The target is a peptide methionine sulfoxide reductase from Arenibacter, possibly just one domain of it: MEAFLKKLQLLPVGYTRVIFNHKVYGLTRSNFNKGKSFKVYAQELGGNNFISFNYYTIHGKGALKPCEMPLQKVTYFIENIIIQGTVL

The starting binder is a 120-residue nanobody: QVQLQESGGGLVQAGGSLRLSCAASGSTSRIIAMDWDRQAPGKQRELVATIESGGTTYYADSVKGRFTISRDNAKNTVYLQMNSLKPEDTAVYYCNALVILTRIFSTEYWGQGTQVTVSS

Co-folded model of the target and the binder:
């Protein structure tokens, strides 16, 4: 869960492209609940795979809620994406 | 570092065709995908087509069946064949390369863009 959260913090709000298992995904992060919660949706470009989940913060505690898919599918995807960024 | 140079834009009548080219130079071995995006005046930039290094392609619904993305690996060049052009296709077209930097990070490189104008 800590590796998952560290990766989530690197995702920008809005649209970005990420790489998972040598495939490009279009990924969108949308904030709601005054920025305390967000939705992530990622669709494989040129394929049918996708990832969908919400992340809620309630009384300082986070809850990961996959959208009709296994929890492990979501966590494995997020932990293993290549995210756009800068190397120091 | 990757440099991208687009060419092939211009003025064309509706129903006509154009072929855009994007030549990549520099450190091209880690390019995982190349895209064509477009931006019309007053609108957000949108993805038009993608070709991955493995050959898989993707098209926006608005261009499916009319546009074809292709790649010449020997020339490090990606093409966008645009057929049955409509006035709605008028935009600046940008080439983009998605490049893997590390096991964790990637980055994008953009060309300067080429204008496509479709008259009715």
């Amino acid at each position: 869960m800590e590796a998952f959260l560290k990766k989530l913090q690197l995702l920008p709000v809005g649209y970005t492209r990420v790489i998972f298992n040598h495939k490009v995904y279009g990924l969108t992060r949308s904030n709601f609940n005054k920025g305390k919660s967000f939705k992530v949706y990622a669709q494989e470009l040129g394929g049918n795979n996708f990832i969908s989940f919400n992340y809620y913060t309630i009384h300082g505690k986070g809850a990961l809620k996959p959208c009709e898919m296994p929890l492990q599918k979501v966590t494995y995807f997020i932990e293993n994406i290549i995210i756009q960024g800068t190397v120091l | 570092q990757v440099q991208l140079q687009e060419s092939g834009g211009g003025l064309v009548q509706a129903g006509g065709s154009l072929r855009l080219s994007c030549a990549a130079s520099g450190s091209t071995s880690r390019i995982i995908a190349m895209d064509w995006d477009r931006q019309a005046p007053g609108k957000q930039r949108e993805l038009v087509a993608t070709i991955e290094s493995g050959g898989t392609t993707y098209y926006a619904d608005s261009v499916k069946g009319r546009f074809t993305i292709s790649r010449d690996n020997a020339k490090n060049t990606v093409y966008l064949q645009m057929n049955s052009l409509k006035p709605e296709d008028t935009a600046v077209y940008y080439c983009n390369a998605l490049v893997i930097l590390t096991r964790i990070f990637s980055t994008e490189y953009w060309g300067q863009g080429t204008q496509v104008t479709v008259s009715s």

The site centres on target strand residues Arg17, Ile19 and Val24, with Leu45 and Gly46 to one side and the Ile82 to Val87 loop and helical Lys7 and Leu10 to the other. The nanobody's CDR3 runs along that loop, while CDR1 and CDR2 meet the strands. Numbering is sequential along each chain, not by an antibody scheme, and all changes are in the binder. Every structure and binding effect here is a prediction, and experiments might disagree.

## Variant 1

We begin with p.Asp35Tyr/p.Tyr58Ala/p.Asn96Asp/p.Leu98Val. Asp35 forms a salt bridge and Asn96 a hydrogen bond with target Arg17. Tyr58 rests against target Leu45, and Leu98 against target Ile19, Val24 and Gln84.

When these changes are introduced, the predicted complex is far weaker, with no reliable pose. Losing a salt bridge while shortening two hydrophobic side chains could explain it, but the effects cannot be separated.

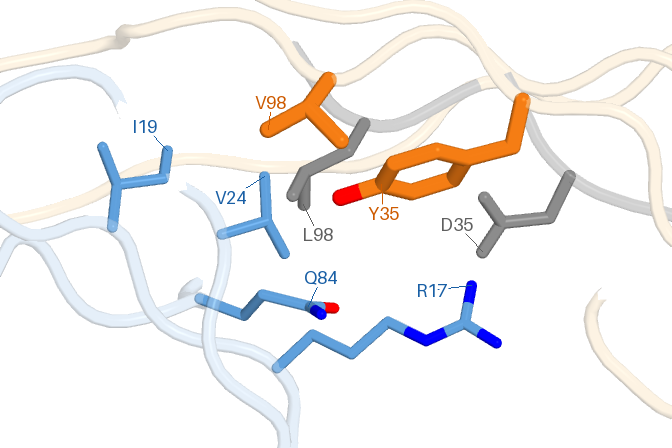
Close-up of p.Leu98Val/p.Asp35Tyr with target Arg17, Ile19, Val24 and Gln84, showing old side chains in gray, new ones in orange and target residues in blue. Only one of the repeated predictions is pictured each time, with dashes for its possible hydrogen bonds; the discussion ignores those that don't recur across predictions.

## Variant 2

Next, p.Asn96Leu/p.Leu98Thr changes two CDR3 residues: the hydrogen-bond partner of target Arg17 and the leucine lying against target Ile19 and Val24.

Predicted binding goes down sharply, and the binder's placement becomes uncertain. Leucine's side chain cannot hydrogen-bond, and the shorter, polar threonine probably covers the hydrophobic patch poorly.

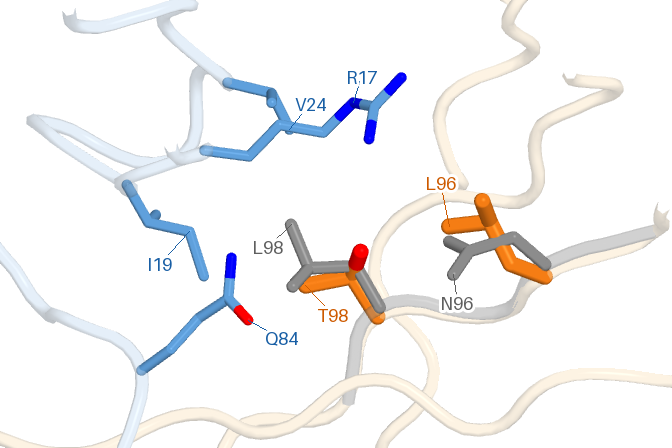
p.Leu98Thr/p.Asn96Leu beside target Arg17, Ile19, Val24 and Gln84.

## Variant 3

Here we have p.Thr56His/p.Tyr58Leu/p.Ser106Tyr/p.Glu108Arg. Thr56 and Tyr58 touch target Gly46 and Leu45, respectively. Ser106 makes backbone hydrogen bonds to target Ile83 and Gly85, while Glu108 pairs with target Arg17 and hydrogen-bonds to target Gln84.

In this model, the binder appears much worse at binding and finds no convincing pose. One suspect is the charge reversal, which would put arginine opposite arginine.

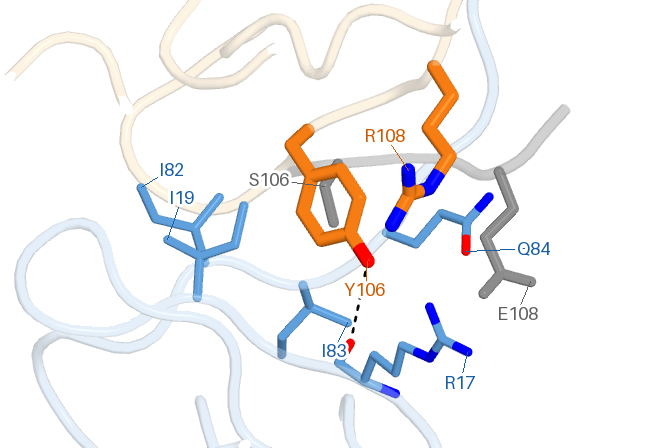
p.Ser106Tyr/p.Glu108Arg near target Arg17, Ile19 and Ile82 to Gln84.

## Variant 4

In p.Thr50Val/p.Leu101Phe/p.Thr102Ile/p.Ser106Phe, the outgoing Thr50 only grazes target Leu45. Leu101 and Thr102 contact target Val87, and Ser106 pairs with the target loop's backbone.

Were the binder to take these on, the expected result would be a large loss of binding. No dependable pose emerges. Added bulk at three CDR3 positions may keep the two backbones apart.

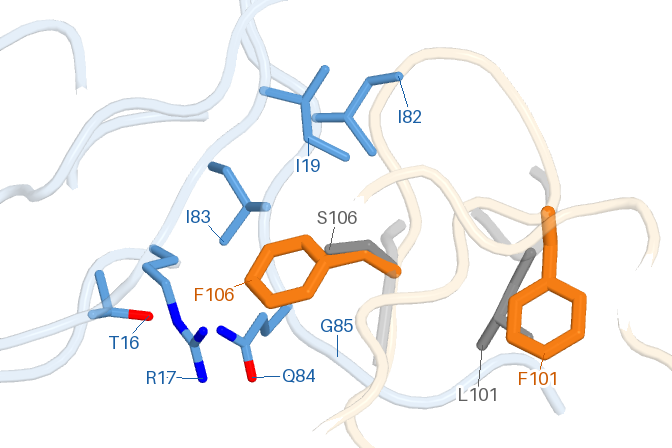
p.Ser106Phe/p.Leu101Phe laid onto the working design's pose, with target Arg17, Ile19 and Ile82 to Gly85.

## Variant 5

This one is p.Glu52Trp/p.Asn96Tyr/p.Ile104Tyr/p.Phe105Leu. Glu52 hydrogen-bonds to the backbone of target Val24, and Asn96 to target Arg17. Ile104 contacts target Lys7 and the Ile83 backbone, and Phe105 lies against target Leu10, Gly85 and Val87.

The prediction is that binding is far down, with the docking unresolved. Three new aromatics may be too much to accommodate, and losing the Phe105 ring may also hurt.

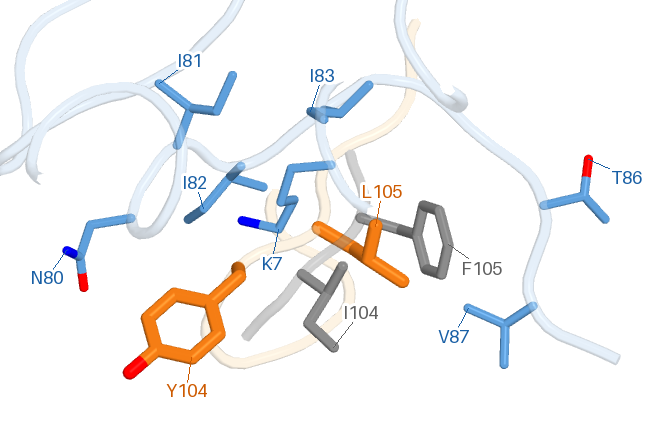
p.Ile104Tyr/p.Phe105Leu superposed on the working design's pose, near target Lys7, Ile81 to Ile83 and Val87.

## Variant 6

Now p.Thr50Val comes alone, at the CDR2 position that brushes target Leu45.

With it, the modelled complex is essentially no different, and we keep the starting sequence. Valine has threonine's shape and makes the same marginal contact, so it probably did not sink variant 4. Binder Asp37 gains a salt bridge to target Arg17, without evident benefit.

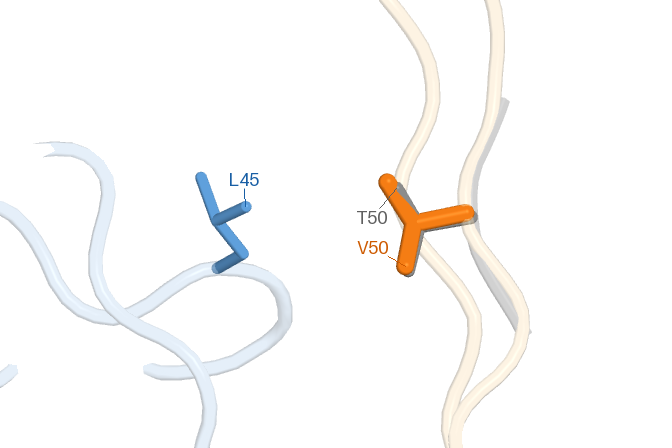
p.Thr50Val next to target Leu45.

## Variant 7

Consider p.Glu52Thr/p.Arg103Lys/p.Phe105Asp/p.Ser106Arg. Glu52 contacts target Val24, and Arg103 skims target Ile82. Phe105 meets target Leu10, Gly85 and Val87, beside the backbone hydrogen bonds of Ser106.

Computed binding drops steeply, leaving no trustworthy pose. Aspartate is a poor match for the hydrophobic surface under Phe105, and arginine at 106 again adds bulk where the chains meet.

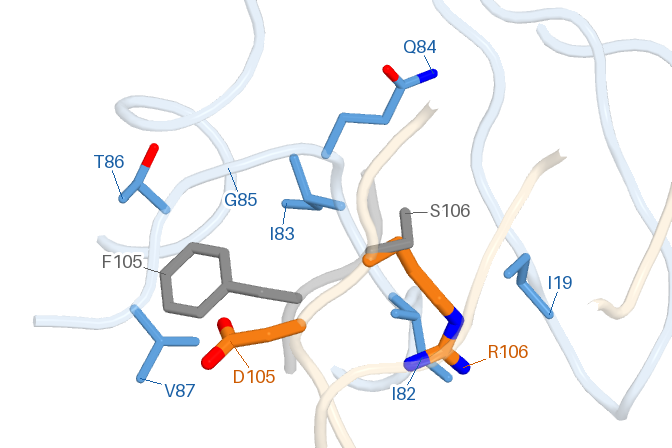
p.Ser106Arg/p.Phe105Asp placed on the working design's pose, with target Ile19 and Ile82 to Val87.

## Variant 8

The pair p.Glu52Arg/p.Leu98Asn replaces two neighbours of target Val24. Leu98 also touches target Ile19 and Gln84.

The model leaves this binder far worse at binding and cannot place it with confidence. All three replacements of Leu98 so far are smaller or more polar, and all accompany large losses, suggesting that its hydrophobic reach matters. Arg52 might also be repelled by target Lys23.

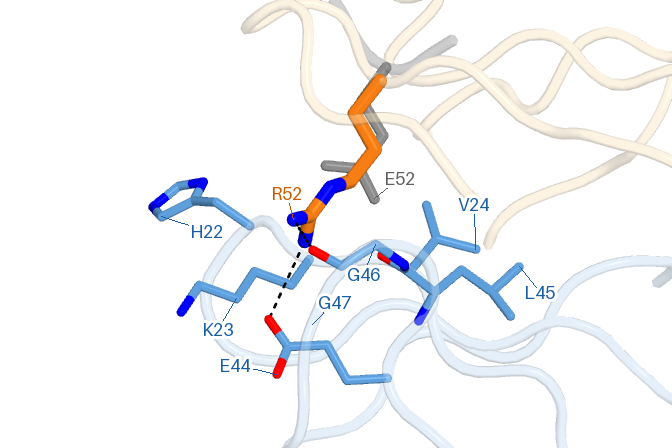
p.Glu52Arg near target His22 to Val24 and Glu44 to Gly47.

## Variant 9

The single change p.Ile32Phe falls in CDR1, where isoleucine contacts target Ile19.

Taking it on brings a predicted improvement in binding, and this becomes the working design. Phe32 keeps Ile19 and also reaches target His22, Lys23 and Val24, so the broad ring probably covers surface that isoleucine left open. Elsewhere, binder Asp37 pairs with target Arg17, and Phe105 picks up target Ile83.

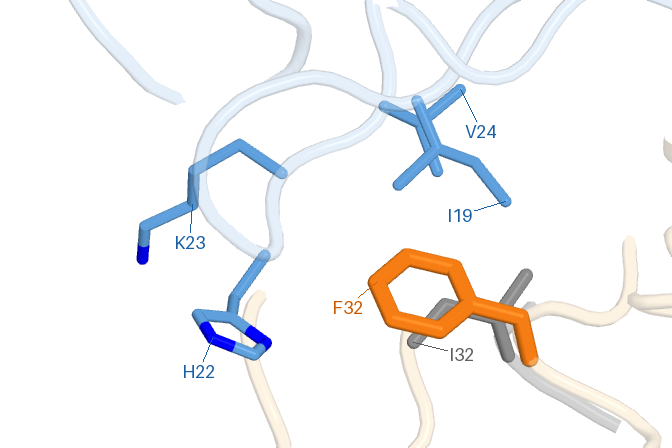
p.Ile32Phe with target Ile19, His22, Lys23 and Val24.

## Variant 10

On that background, p.Ser53Arg replaces a CDR2 serine that has no consistent contact with the target.

Here the forecast for binding is about flat, and the change is not kept. Arginine finds no lasting partner either, which presumably explains the indifference.

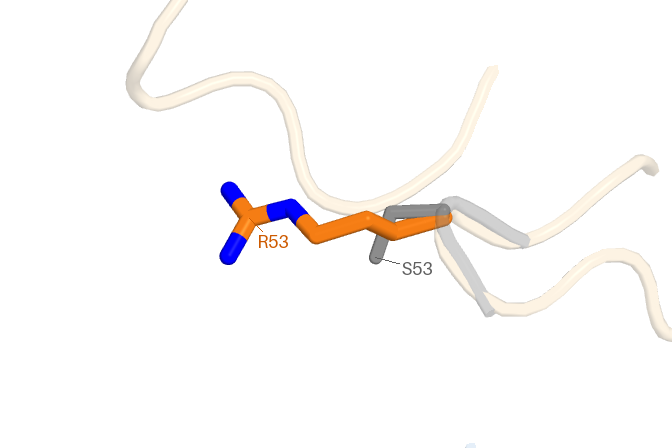
p.Ser53Arg, with no target residue close enough to draw.

## Variant 11

Next comes p.Glu52Thr/p.Ser53Arg/p.Thr57Ile/p.Arg103Ser. Glu52 now lies against target Lys23 and Val24, still hydrogen-bonding to the latter's backbone. Ser53 has no steady partner, while Thr57 and Arg103 graze target Gly46 and Ile82, respectively.

When these are introduced, the predicted complex is tighter, and all four enter the working design. The contacts do not explain why: Thr52 only brushes Val24, and the other three positions engage no more than before. Evidently the Glu52 hydrogen bond is dispensable here.

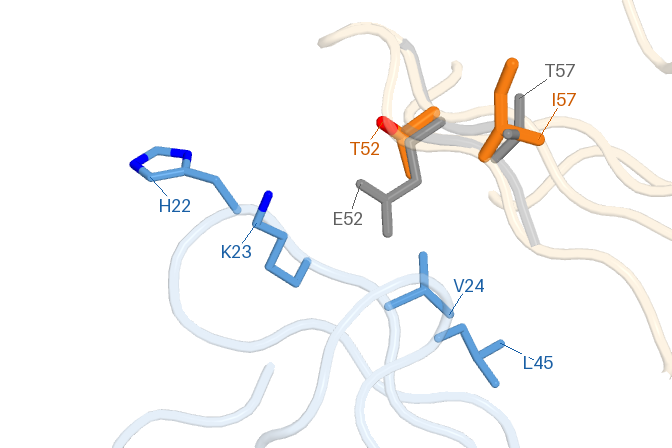
p.Glu52Thr/p.Thr57Ile near target His22, Lys23, Val24 and Leu45.

## Variant 12

In p.Thr52Gln/p.Thr56Arg/p.Ile57Thr/p.Thr102Ser, Thr56 starts out against target Gly46. The others touch the target lightly: Thr52 at Val24, Ile57 at Gly46, and Thr102 at Ile82 and Val87.

Modelled binding stays roughly put, as does the working design. Yet Gln52 hydrogen-bonds to the backbone of target Val24 and Leu45, and Arg56 bonds to the target Gly46 backbone and forms a salt bridge with target Glu44. Arg56 also sits close to target Lys23, so repulsion and the cost of stripping water from polar groups may cancel the gains.

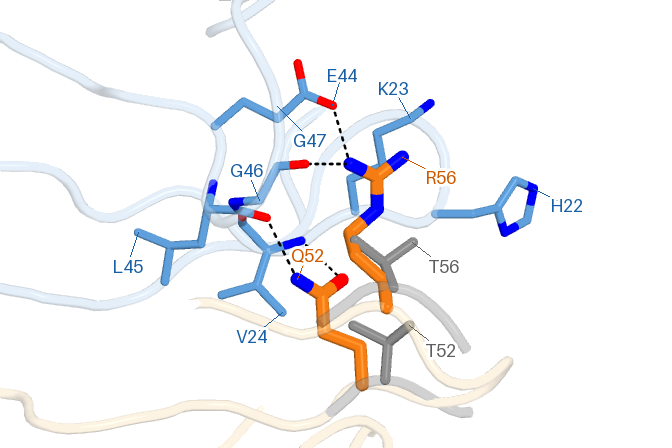
p.Thr56Arg/p.Thr52Gln with target Lys23, Val24 and Glu44 to Gly46.

## Variant 13

Now take p.Tyr58Gln/p.Ile100Pro/p.Ile104Ala/p.Ser106Val. Tyr58 covers target Leu45, Ile100 contacts target Ile19 and Ile82, and Ile104 contacts target Lys7. Both Ile104 and Ser106 pair with the target's backbone.

In the model, this binder is much worse at binding, with no settled pose. Three hydrophobic contacts are pared back at once, and proline may distort CDR3.

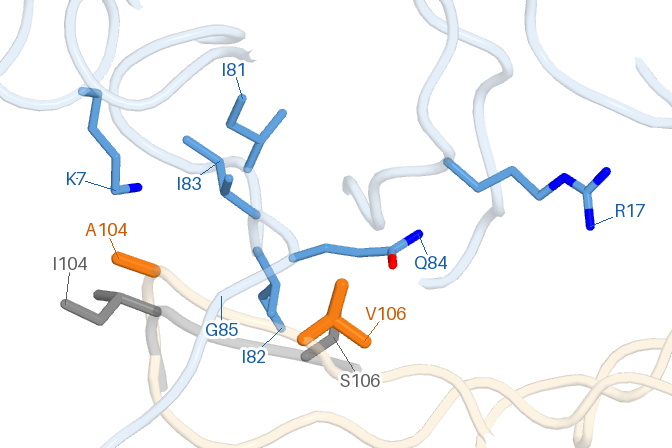
p.Ser106Val/p.Ile104Ala overlaid on the working design's pose, with target Lys7, Arg17 and Ile81 to Gly85.

## Variant 14

The set p.Phe32Trp/p.Thr56Ile/p.Tyr58Phe/p.Ser106Val involves the ring spanning target Ile19 and His22 to Val24, the contacts with target Gly46 and Leu45, and the backbone-paired serine.

Adopting it would mean a heavy predicted loss of binding, and the pose is again uncertain. Tryptophan may overfill position 32, but the recurring feature is a larger residue at 106.

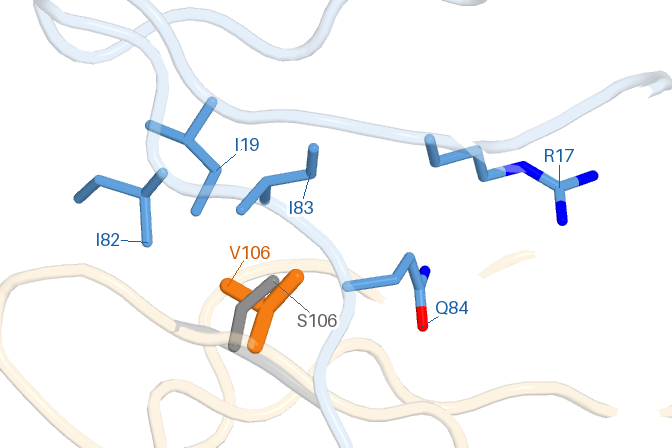
p.Ser106Val near target Arg17, Ile19 and Ile82 to Gln84.

## Variant 15

With p.Asn96Glu/p.Ser103Ala, both outgoing residues make only glancing contact, Asn96 now with target Arg17 and Ser103 with target Ile82.

The computed verdict is that binding is far down, although Glu96 forms a salt bridge with Arg17 and Ala103 still grazes Ile82. Binder Asp35, Asp37 and Glu108 already surround that arginine, so a fourth acid may cost more in repulsion than it earns.

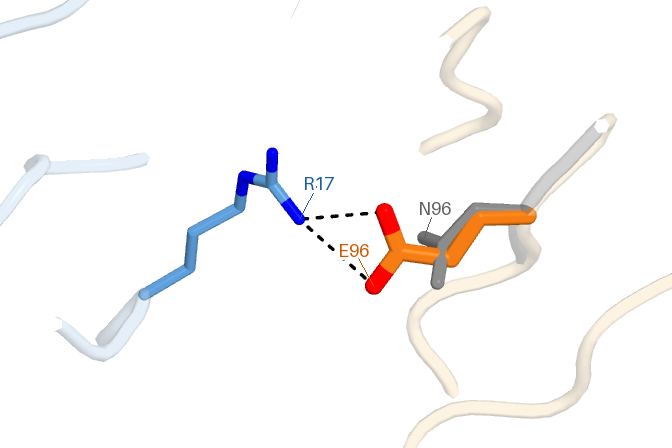
p.Asn96Glu beside target Arg17.

## Variant 16

Then p.Phe32Met/p.Ser106Ile replaces the ring against target Ile19 and His22 to Val24, along with the serine bonded to target Ile83 and Gly85.

With these in place, the predicted complex is far weaker and has no well-defined pose. Methionine lacks the ring's flat face, and isoleucine may crowd the backbone pairing. Every enlargement of Ser106 has accompanied a large loss, though none comes alone.

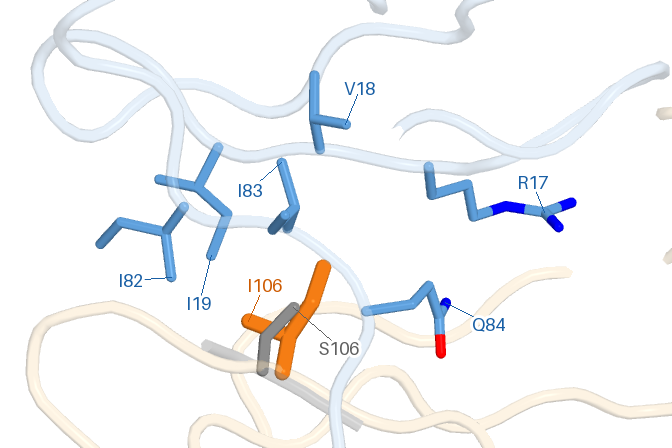
p.Ser106Ile with target Arg17 to Ile19 and Ile82 to Gln84.

## Variant 17

In p.Asp35Gly/p.Ser103Ala, the outgoing Asp35 forms a salt bridge with target Arg17, and Ser103 skims target Ile82.

Predicted binding goes up, and both changes are kept. Gly35 makes no steady contact, and Ala103 remains marginal. Asp37 and Glu108 still pair with Arg17, so removing a third acid may relieve crowded charge, though neither change is isolated. Since Ala103 is tolerated here, Glu96 is the likelier culprit in variant 15.

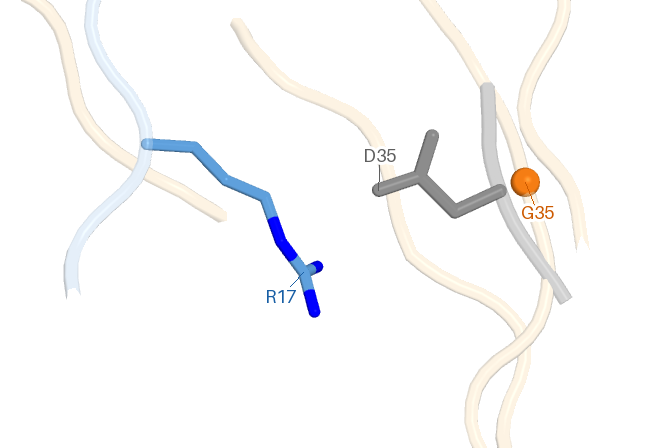
p.Asp35Gly near target Arg17.

## What the target wants

The best design overall is variant 17, carrying p.Ile32Phe/p.Asp35Gly/p.Glu52Thr/p.Ser53Arg/p.Thr57Ile/p.Arg103Ala. It has a confidently modelled interface and is predicted to bind far better than the start: QVQLQESGGGLVQAGGSLRLSCAASGSTSRIFAMGWDRQAPGKQRELVATITRGGTIYYADSVKGRFTISRDNAKNTVYLQMNSLKPEDTAVYYCNALVILTAIFSTEYWGQGTQVTVSS

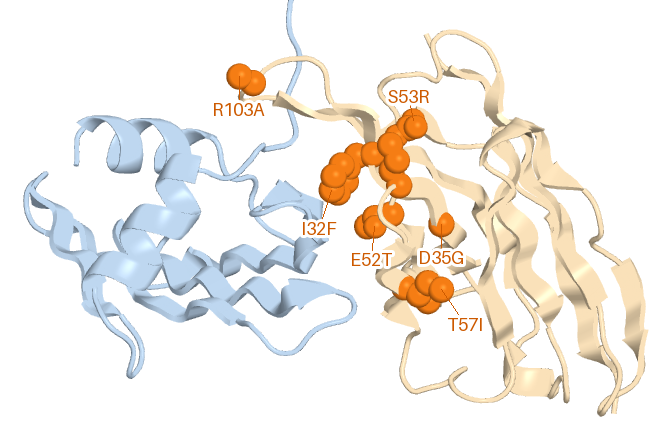
The final complex, with the target pale blue, the binder pale orange and side chains that differ from the start as orange spheres.

The predictions favor hydrophobic cover over target Ile19 and Val24. Binder Phe32, the only improvement traced to a single change, and Leu98 contact both, while Ile100 bridges target Ile19 and Ile82. Along the target's loop and helix, they favor keeping Leu101, Ile104 and Phe105 hydrophobic and position 106 small, with the backbone bonds to target Ile83 and Gly85 intact. Binder Leu47 and Tyr58 cover target Leu45, and Thr56 meets target Lys23 and Gly46.

Target Arg17 appears well served by two acids, binder Asp37 and Glu108. The models argue against crowding in more, reversing the charge at 108, shrinking Leu98 or enlarging Ser106, although these warnings all rest on combined changes. Positions 50, 53, 57 and 103 look more permissive, and extra hydrogen bonds or salt bridges do not by themselves improve predicted binding.